Biochemist: A helix glutamate, touched by a phenylalanine and two arginines of an antibody Fv, marks this site on a Streptomyces aldolase/citrate lyase family protein.

The target sequence is: MTSETRENGLSTTPLTWLYVPGDRPARVEKALSAGADVVLVDLEDAVASDGKEYARAAVVELLSEPVPVPVHVRVNHLDGPWGAHDVAALAGLPHLSGLRLPKSRGPEDVRRAAVACGGAPVPELYPILE

The starting Fv is: VH: QVQLVQSGAEVKKPGASVKVSCKASGYTFTSFKINWVRQAPRQGLEWMGMINPSNGETRYAQKFKDRVTMTRDTSTSTVYMELSSLRSEDTAVYYCARQRFREYPIRMVYWGQGTLVTVSS VL: DIVMTQTPLSLSVTPGQPASISCRSSESLVDSNGDDQLYWYLHKPGQPPQLLIYLVDIRYSGVPDRFSGSGSGTDFTLKISRVEAEDVGVYYCMQGLEYPLTFGGGTKVEIK

Predicted starting complex, target first:
């Protein structure tokens, strides 16, 4: 479990969050009950290439049901073979709280992610600078 | 919003068949399995079987395998459970319940409202 | 088939007092990932069953924290720290390790 300070609208309270690989859905469920303020489910570095499509599908199933804490998903890089598919599958899911965009270089990557949502509502997008 | 809406109550004679429907809405029908669970009066919950709507594959509890058939119609997002050769012991409330397709855990969160089937002479 | 045995068959509880329900499986419920595939449902009259706890001790979203699960292998427990009127119903454990999915016989919880 890790923590960070965030500007969540009007909140200045430090948040704790827990990272979990998206290809382990039982582990994700346990992370959701571990007491963190936010759970981040990873489809990128914590998931091997041959597990990325499985992890995407498992996270979509998770976020098709109520979750007890805000869930963010770290998608794969938009330049690779999975990122656009990750965003398209996750956009519009009713229980998703945000997408984390790895290796972002600036506003263009955020715009590309928004376009990848297609006609679905654009979720909160969080670029991760590297 | 996810909903599973079942067909109405049925009264049947012994030896007949019943076919209960469960219409899904609010999600991608072929991305989740559907279980059938019943409860007879003064009995506990009993799993009858499950169907994968994407390909029609089924699993049945051994007790029912010779009398139960589960099917689906992807064009109407509806699953069906047909139980034949009805006996008075088959009087029960029958429920459909959605199950996640990928791996465990088996979270049956969304259930139909239940269908009472009464078997009496 | 994995047989699930619940005790007691019924409980009559004074409001605000604790309740404890035991569930035992005929085989270990530990899967290849090391997770115990044990689930708890509440069935109230006139309603479909509702998921309370999954994977032994994880409360489903919206389930009050007075519900807790524990155990491993073949022996599991559901506890209600303070029973309220809305907790009345029949509680079932279920194993999700292998098909057919099987339920315990149920424990009826009533208010005195």

How should I read the comparisons?

Structural biologist: Structures and outcomes alike are computed, and no experiment confirms them. Each trial is compared with the template, the best design so far. Numbering is sequential along each chain. Binder residues are marked heavy or light; all others are the target's.

Biochemist: Trial 1 is heavy R102->E, in CDR-H3. The arginine lies against Y54, A58 and E61, with a salt bridge and a backbone hydrogen bond to E61. What happens?

Structural biologist: A large predicted loss, so the template stays. The mutant cannot be placed reliably, but a carboxylate would presumably repel E61.

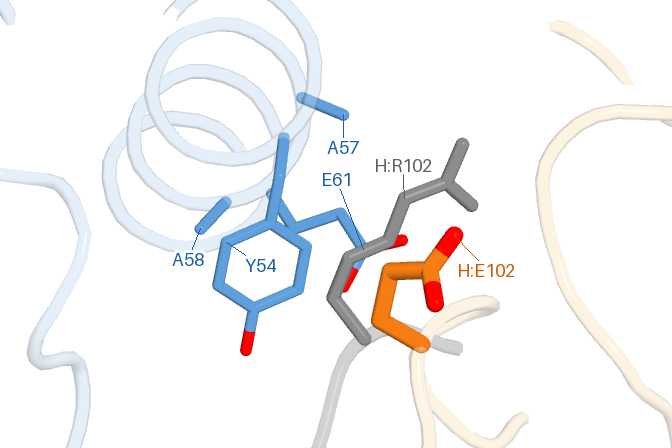
Heavy R102->E, old side chain gray and new orange, with target Y54, A57, A58 and E61 in blue. These views use one predicted model apiece and draw its polar contacts as dashes; only those that persist from model to model count as bonds in the text.

Biochemist: Heavy R107 forms salt bridges with E29 and E65. What about heavy R107->Y?

Structural biologist: The score is about level, and arginine stays. Tyrosine only grazes E29, while heavy R100 gains a salt bridge to E65 and hydrogen bonds to the target backbone, which may compensate.

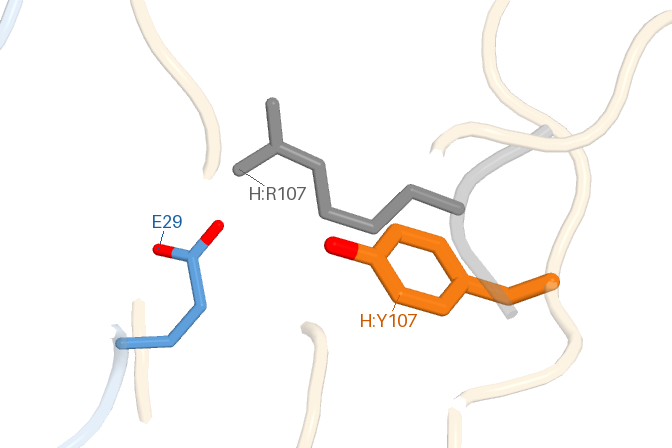
Heavy R107->Y near target E29, with the old binder overlaid on the new pose.

Biochemist: Trial 3 combines heavy F101->Y, heavy V109->N and light D35->I. The phenylalanine skims E61, the valine rests on E65, and the CDR-L1 aspartate hardly reaches A26 and K30.

Structural biologist: This is expected to be a stronger binder and becomes the template. Heavy Y101 fits against P25, E29 and E61 and hydrogen-bonds to E29, spanning both helices. Light I35 covers A26, R27 and K30, while heavy N109 just brushes E65. The hydroxyl and the added nonpolar contact plausibly help, though this trial cannot divide the credit.

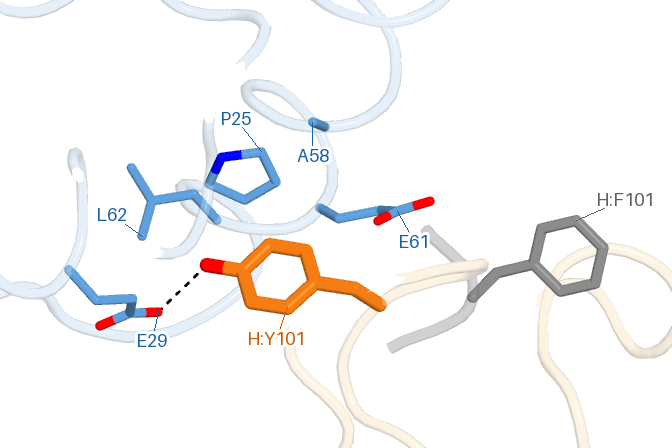
Heavy F101->Y among target P25, E29, A58, E61 and L62.

Biochemist: In CDR-L1, light N33 hydrogen-bonds to R24 and meets R27 through packing and a backbone hydrogen bond. How does light N33->D fare?

Structural biologist: It is predicted to bind more tightly and is carried forward. Aspartate contacts both arginines and forms a salt bridge with R24. Adding negative charge at nearly the same size probably suits this basic patch.

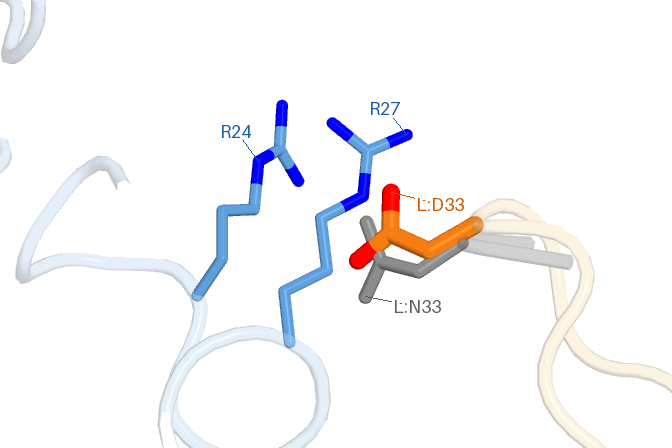
Light N33->D beside target R24 and R27.

Biochemist: Trial 5 repeats heavy R102->E, on a template where the arginine has no consistent target contact.

Structural biologist: It is disfavored by the calculation and dropped. Glutamate leans on Y54. The contacts don't explain the loss, though longer-range repulsion from the acidic surface might.

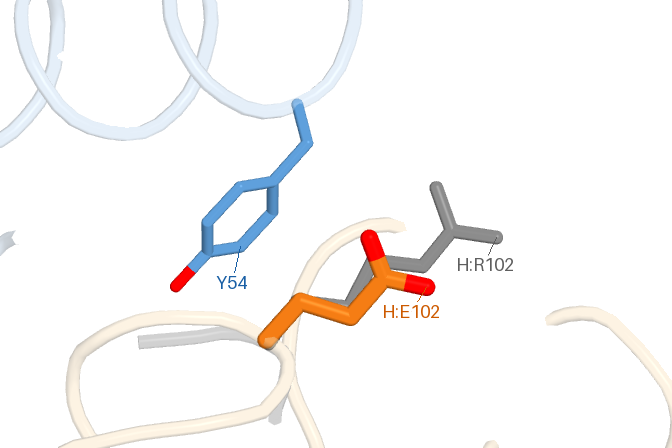
Heavy R102->E beside target Y54.

Biochemist: Next come heavy N109->Y, light D33->Q and light I58->T. The asparagine now hydrogen-bonds to E65, the aspartate pairs with R24, and the CDR-L2 isoleucine touches E29, K30 and S33.

Structural biologist: The set is far inferior by the score, and none is kept. Heavy Y109 lies against E65 and P66. Light Q33 hydrogen-bonds to R24 without the salt bridge, and light T58 reaches only S33, adding a hydrogen bond. Lost charge pairing and reduced helix coverage could both contribute.

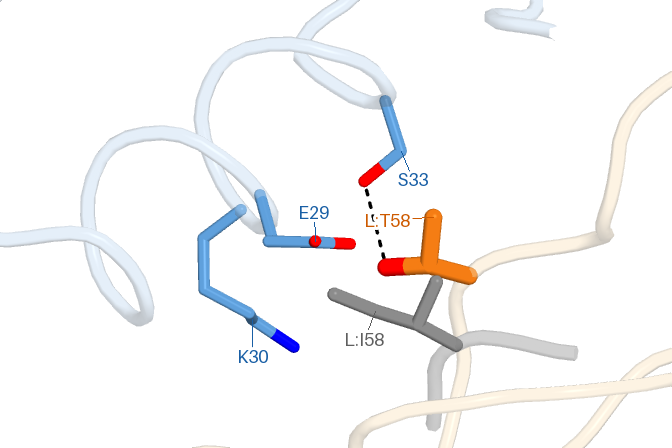
Light I58->T with target E29, K30 and S33.

Biochemist: Trial 7 makes heavy R100->Y, heavy P105->N and light I35->T. The arginine pairs with E29, E61 and E65, the proline sits on P25 and A26, and the isoleucine covers A26, R27 and K30.

Structural biologist: That variant is predicted to bind more weakly, leaving the template unchanged. Heavy Y100 trades the salt bridges for contact with E61 and E65 and a hydrogen bond to the E61 backbone. Heavy N105 scarcely meets E29, and light T35 retains only A26. Thinner packing around A26 may matter, but the mutations aren't separated.

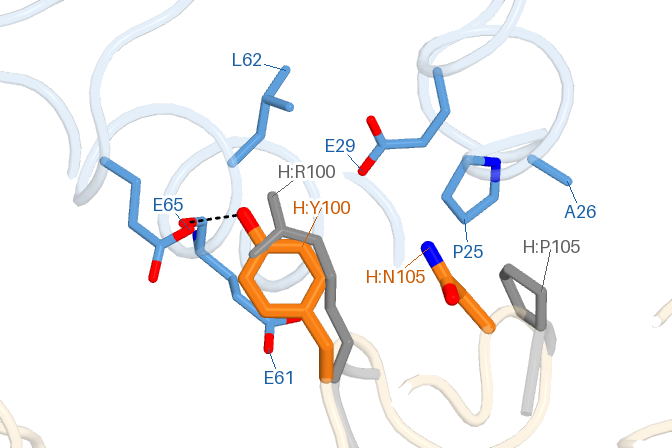
Heavy R100->Y and heavy P105->N with target P25, A26, E29, E61, L62 and E65.

Biochemist: Light Y54, in the framework, touches E29 and hydrogen-bonds to it. What does light Y54->F do?

Structural biologist: Predicted binding is essentially unchanged, and tyrosine stays. The ring still meets E29, so the hydroxyl seems dispensable.

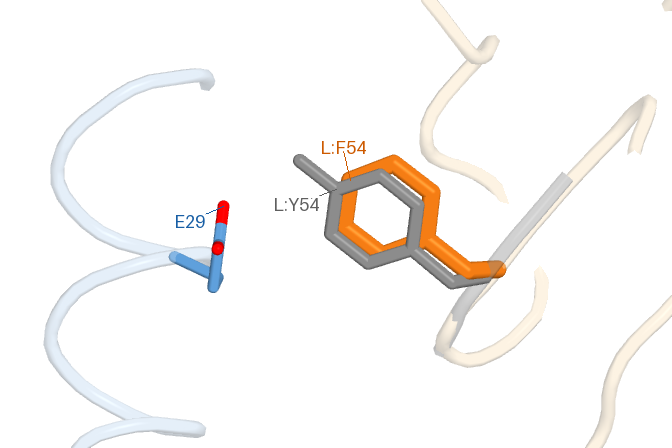
Light Y54->F next to target E29.

Biochemist: And light I35->R, replacing the isoleucine against A26, R27 and K30?

Structural biologist: It is expected to be a much weaker binder and is set aside. Arginine reaches A26 and K30 but loses R27. It likely suffers from putting a positive charge among basic residues, where isoleucine offers compact nonpolar contact.

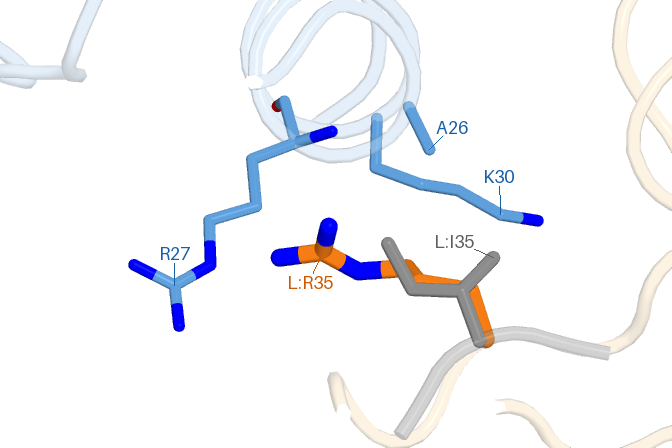
Light I35->R with target A26, R27 and K30.

Biochemist: Trial 10 is heavy Y104->K, where the tyrosine has a backbone hydrogen bond with target Y54.

Structural biologist: The calculation finds little difference, so the template holds. Lysine preserves that bond, as one might expect of a main-chain interaction.

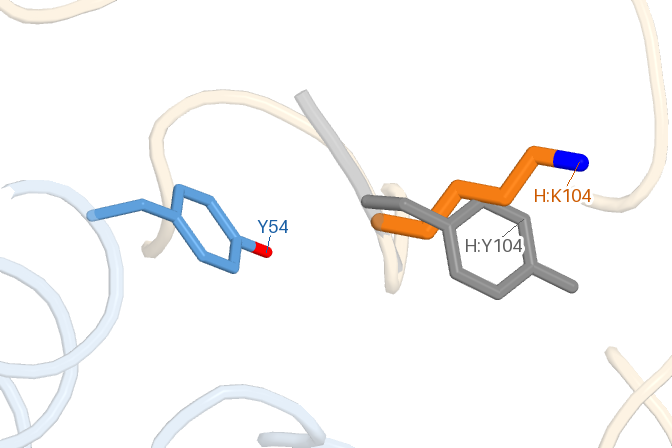
Heavy Y104->K near target Y54.

Biochemist: What about heavy R100->S, given the arginine's salt bridges to E29, E61 and E65?

Structural biologist: It roughly ties by the score and isn't adopted. Serine makes only glancing contact with E61. Perhaps those salt bridges do little more than repay the cost of removing water from the charges.

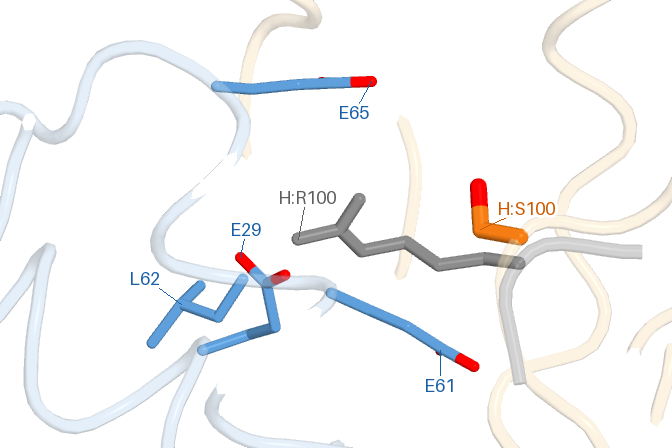
Heavy R100->S among target E29, E61, L62 and E65.

Biochemist: Heavy E103 has marginal contact with target Y54. How does heavy E103->S compare?

Structural biologist: There is no clear predicted change, and glutamate remains. Serine gains a backbone hydrogen bond with E61, while heavy R98 switches from E61 to E65 and heavy F32 loses E61. These exchanges may cancel out.

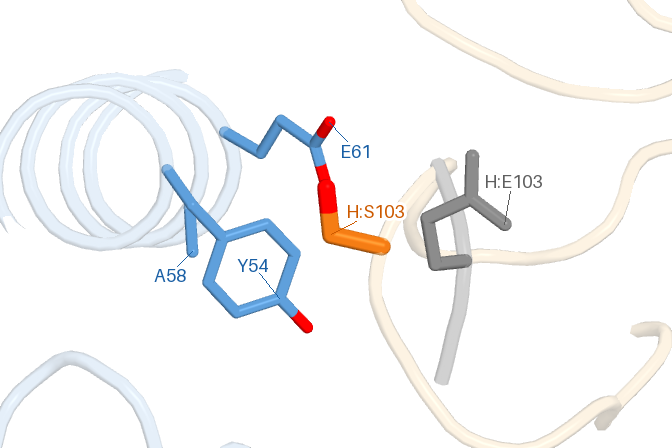
Heavy E103->S with target Y54, A58 and E61, the old binder superimposed on the new pose.

Biochemist: Trial 13 is heavy R98->K, at the base of CDR-H3, where arginine forms a salt bridge with E61.

Structural biologist: A predicted gain, and lysine joins the template. It has no persistent target contact itself. Heavy Y101 shifts from A58 to L62, light L55 gains packing against K30, and light I58 loses E29. The smaller side chain may let the loop settle differently, but the contacts give no direct explanation.

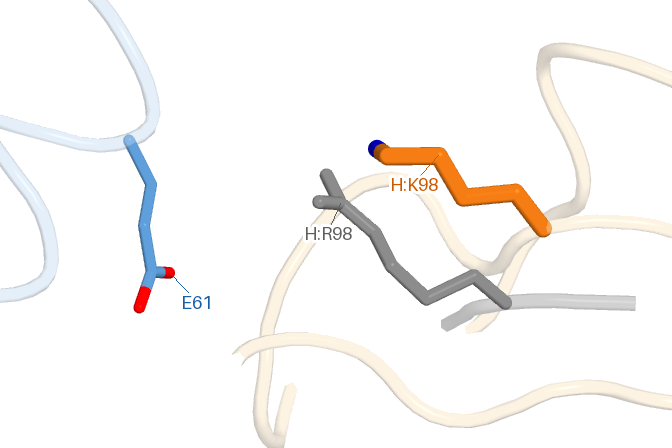
Heavy R98->K near target E61.

Biochemist: In this template heavy R102 has a salt bridge and a backbone hydrogen bond to E61. What follows from heavy R102->Y?

Structural biologist: The calculation strongly disfavors it, so arginine is retained. Tyrosine rests against target Y54 and gives up both links to E61. Together with the glutamate trials, that suggests positive charge matters here.

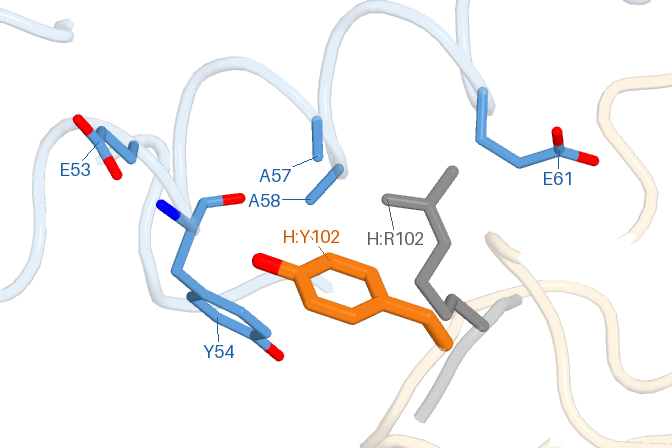
Heavy R102->Y with target E53, Y54, A57, A58 and E61.

Biochemist: Trial 15 joins heavy P105->M, heavy Y110->R and light L55->N. The proline contacts P25 and A26, and the tyrosine grazes E65. The CDR-L2 leucine lies across A26, E29 and K30, with a backbone hydrogen bond to K30.

Structural biologist: This design is predicted to bind far more weakly and is discarded. Heavy M105 keeps the proline's partners and adds E29, heavy R110 finds no stable partner, and light N55 keeps only the backbone bond. Losing the leucine's nonpolar surface is a plausible cause, although the other two could alter CDR-H3's shape.

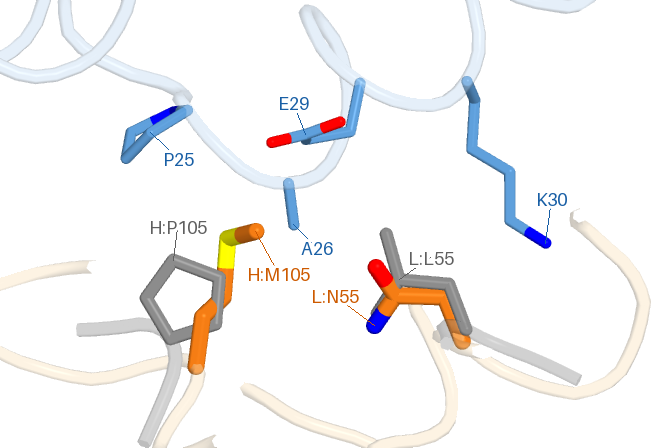
Heavy P105->M and light L55->N with target P25, A26, E29 and K30.

Biochemist: How about light I35->Q, again at the contact with A26, R27 and K30?

Structural biologist: It is inferior by the score, and isoleucine stays. Glutamine touches A26 and R27 but loses K30. A neutral polar group appears to fit less well than a hydrocarbon, though it costs less than arginine did.

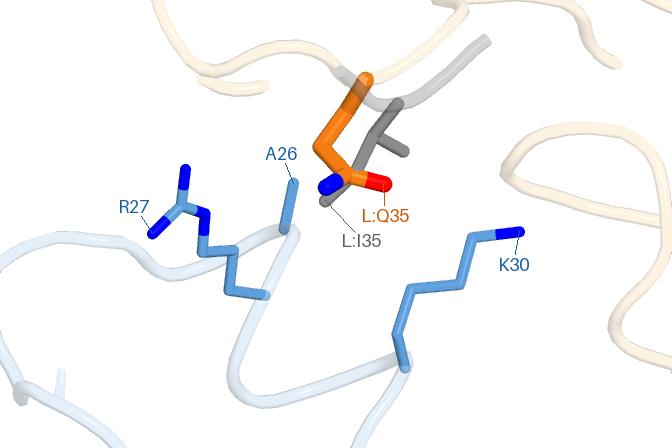
Light I35->Q beside target A26, R27 and K30.

Biochemist: Trial 17 has heavy F32->H, heavy Y104->R and heavy P105->A. The CDR-H1 phenylalanine rests on E61, the tyrosine skims target P25 and Y54, and the proline sits on P25 and A26.

Structural biologist: Together they give a predicted loss and are not kept. Heavy H32 retains E61 and hydrogen-bonds to S64. Heavy R104 touches P25 and hydrogen-bonds to the D23 backbone, while heavy A105 holds only A26. The new polar bonds may not repay the loss of proline's packing and rigidity, but no single mutation can be blamed.

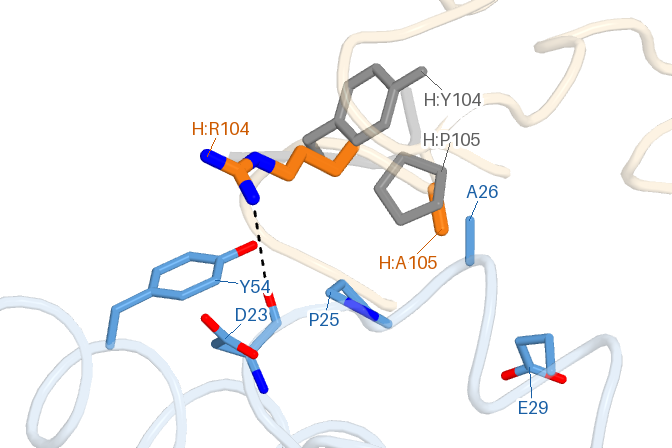
Heavy Y104->R and heavy P105->A with target D23, P25, A26, E29 and Y54.

Biochemist: Which design ranks highest overall?

Structural biologist: The template from trial 13, carrying heavy R98->K, heavy F101->Y, heavy V109->N, light N33->D and light D35->I. It is expected to be a much stronger binder than the start, and its interface is confidently modelled.

Its sequence is: VH: QVQLVQSGAEVKKPGASVKVSCKASGYTFTSFKINWVRQAPRQGLEWMGMINPSNGETRYAQKFKDRVTMTRDTSTSTVYMELSSLRSEDTAVYYCAKQRYREYPIRMNYWGQGTLVTVSS VL: DIVMTQTPLSLSVTPGQPASISCRSSESLVDSDGIDQLYWYLHKPGQPPQLLIYLVDIRYSGVPDRFSGSGSGTDFTLKISRVEAEDVGVYYCMQGLEYPLTFGGGTKVEIK

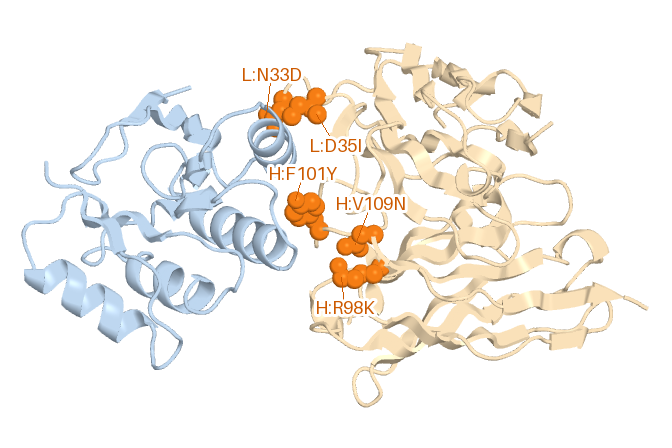
The final complex, target pale blue and binder pale orange, with side chains that differ from the start as orange spheres.

Biochemist: So what does this target want from a binder?

Structural biologist: The predictions favor matching two oppositely charged patches, with an arginine at heavy 102 for E61 and an aspartate at light 33 for R24. Against A26, R27 and K30 they favor a nonpolar isoleucine at light 35. Heavy Y101, heavy P105, light L55 and light I58 supply further packing, though their support comes only from combined mutations. Lysine is preferred to arginine at heavy 98, apparently indirectly.

Some polar contacts count for little: the salt bridges of heavy R100 or heavy R107, or the hydroxyl of light Y54, can each go with little predicted effect. What the predictions advise against is glutamate or tyrosine at heavy 102, a polar or especially a positive side chain at light 35, and, more tentatively, trading the nonpolar contacts along the helix from P25 to S33 for small polar groups.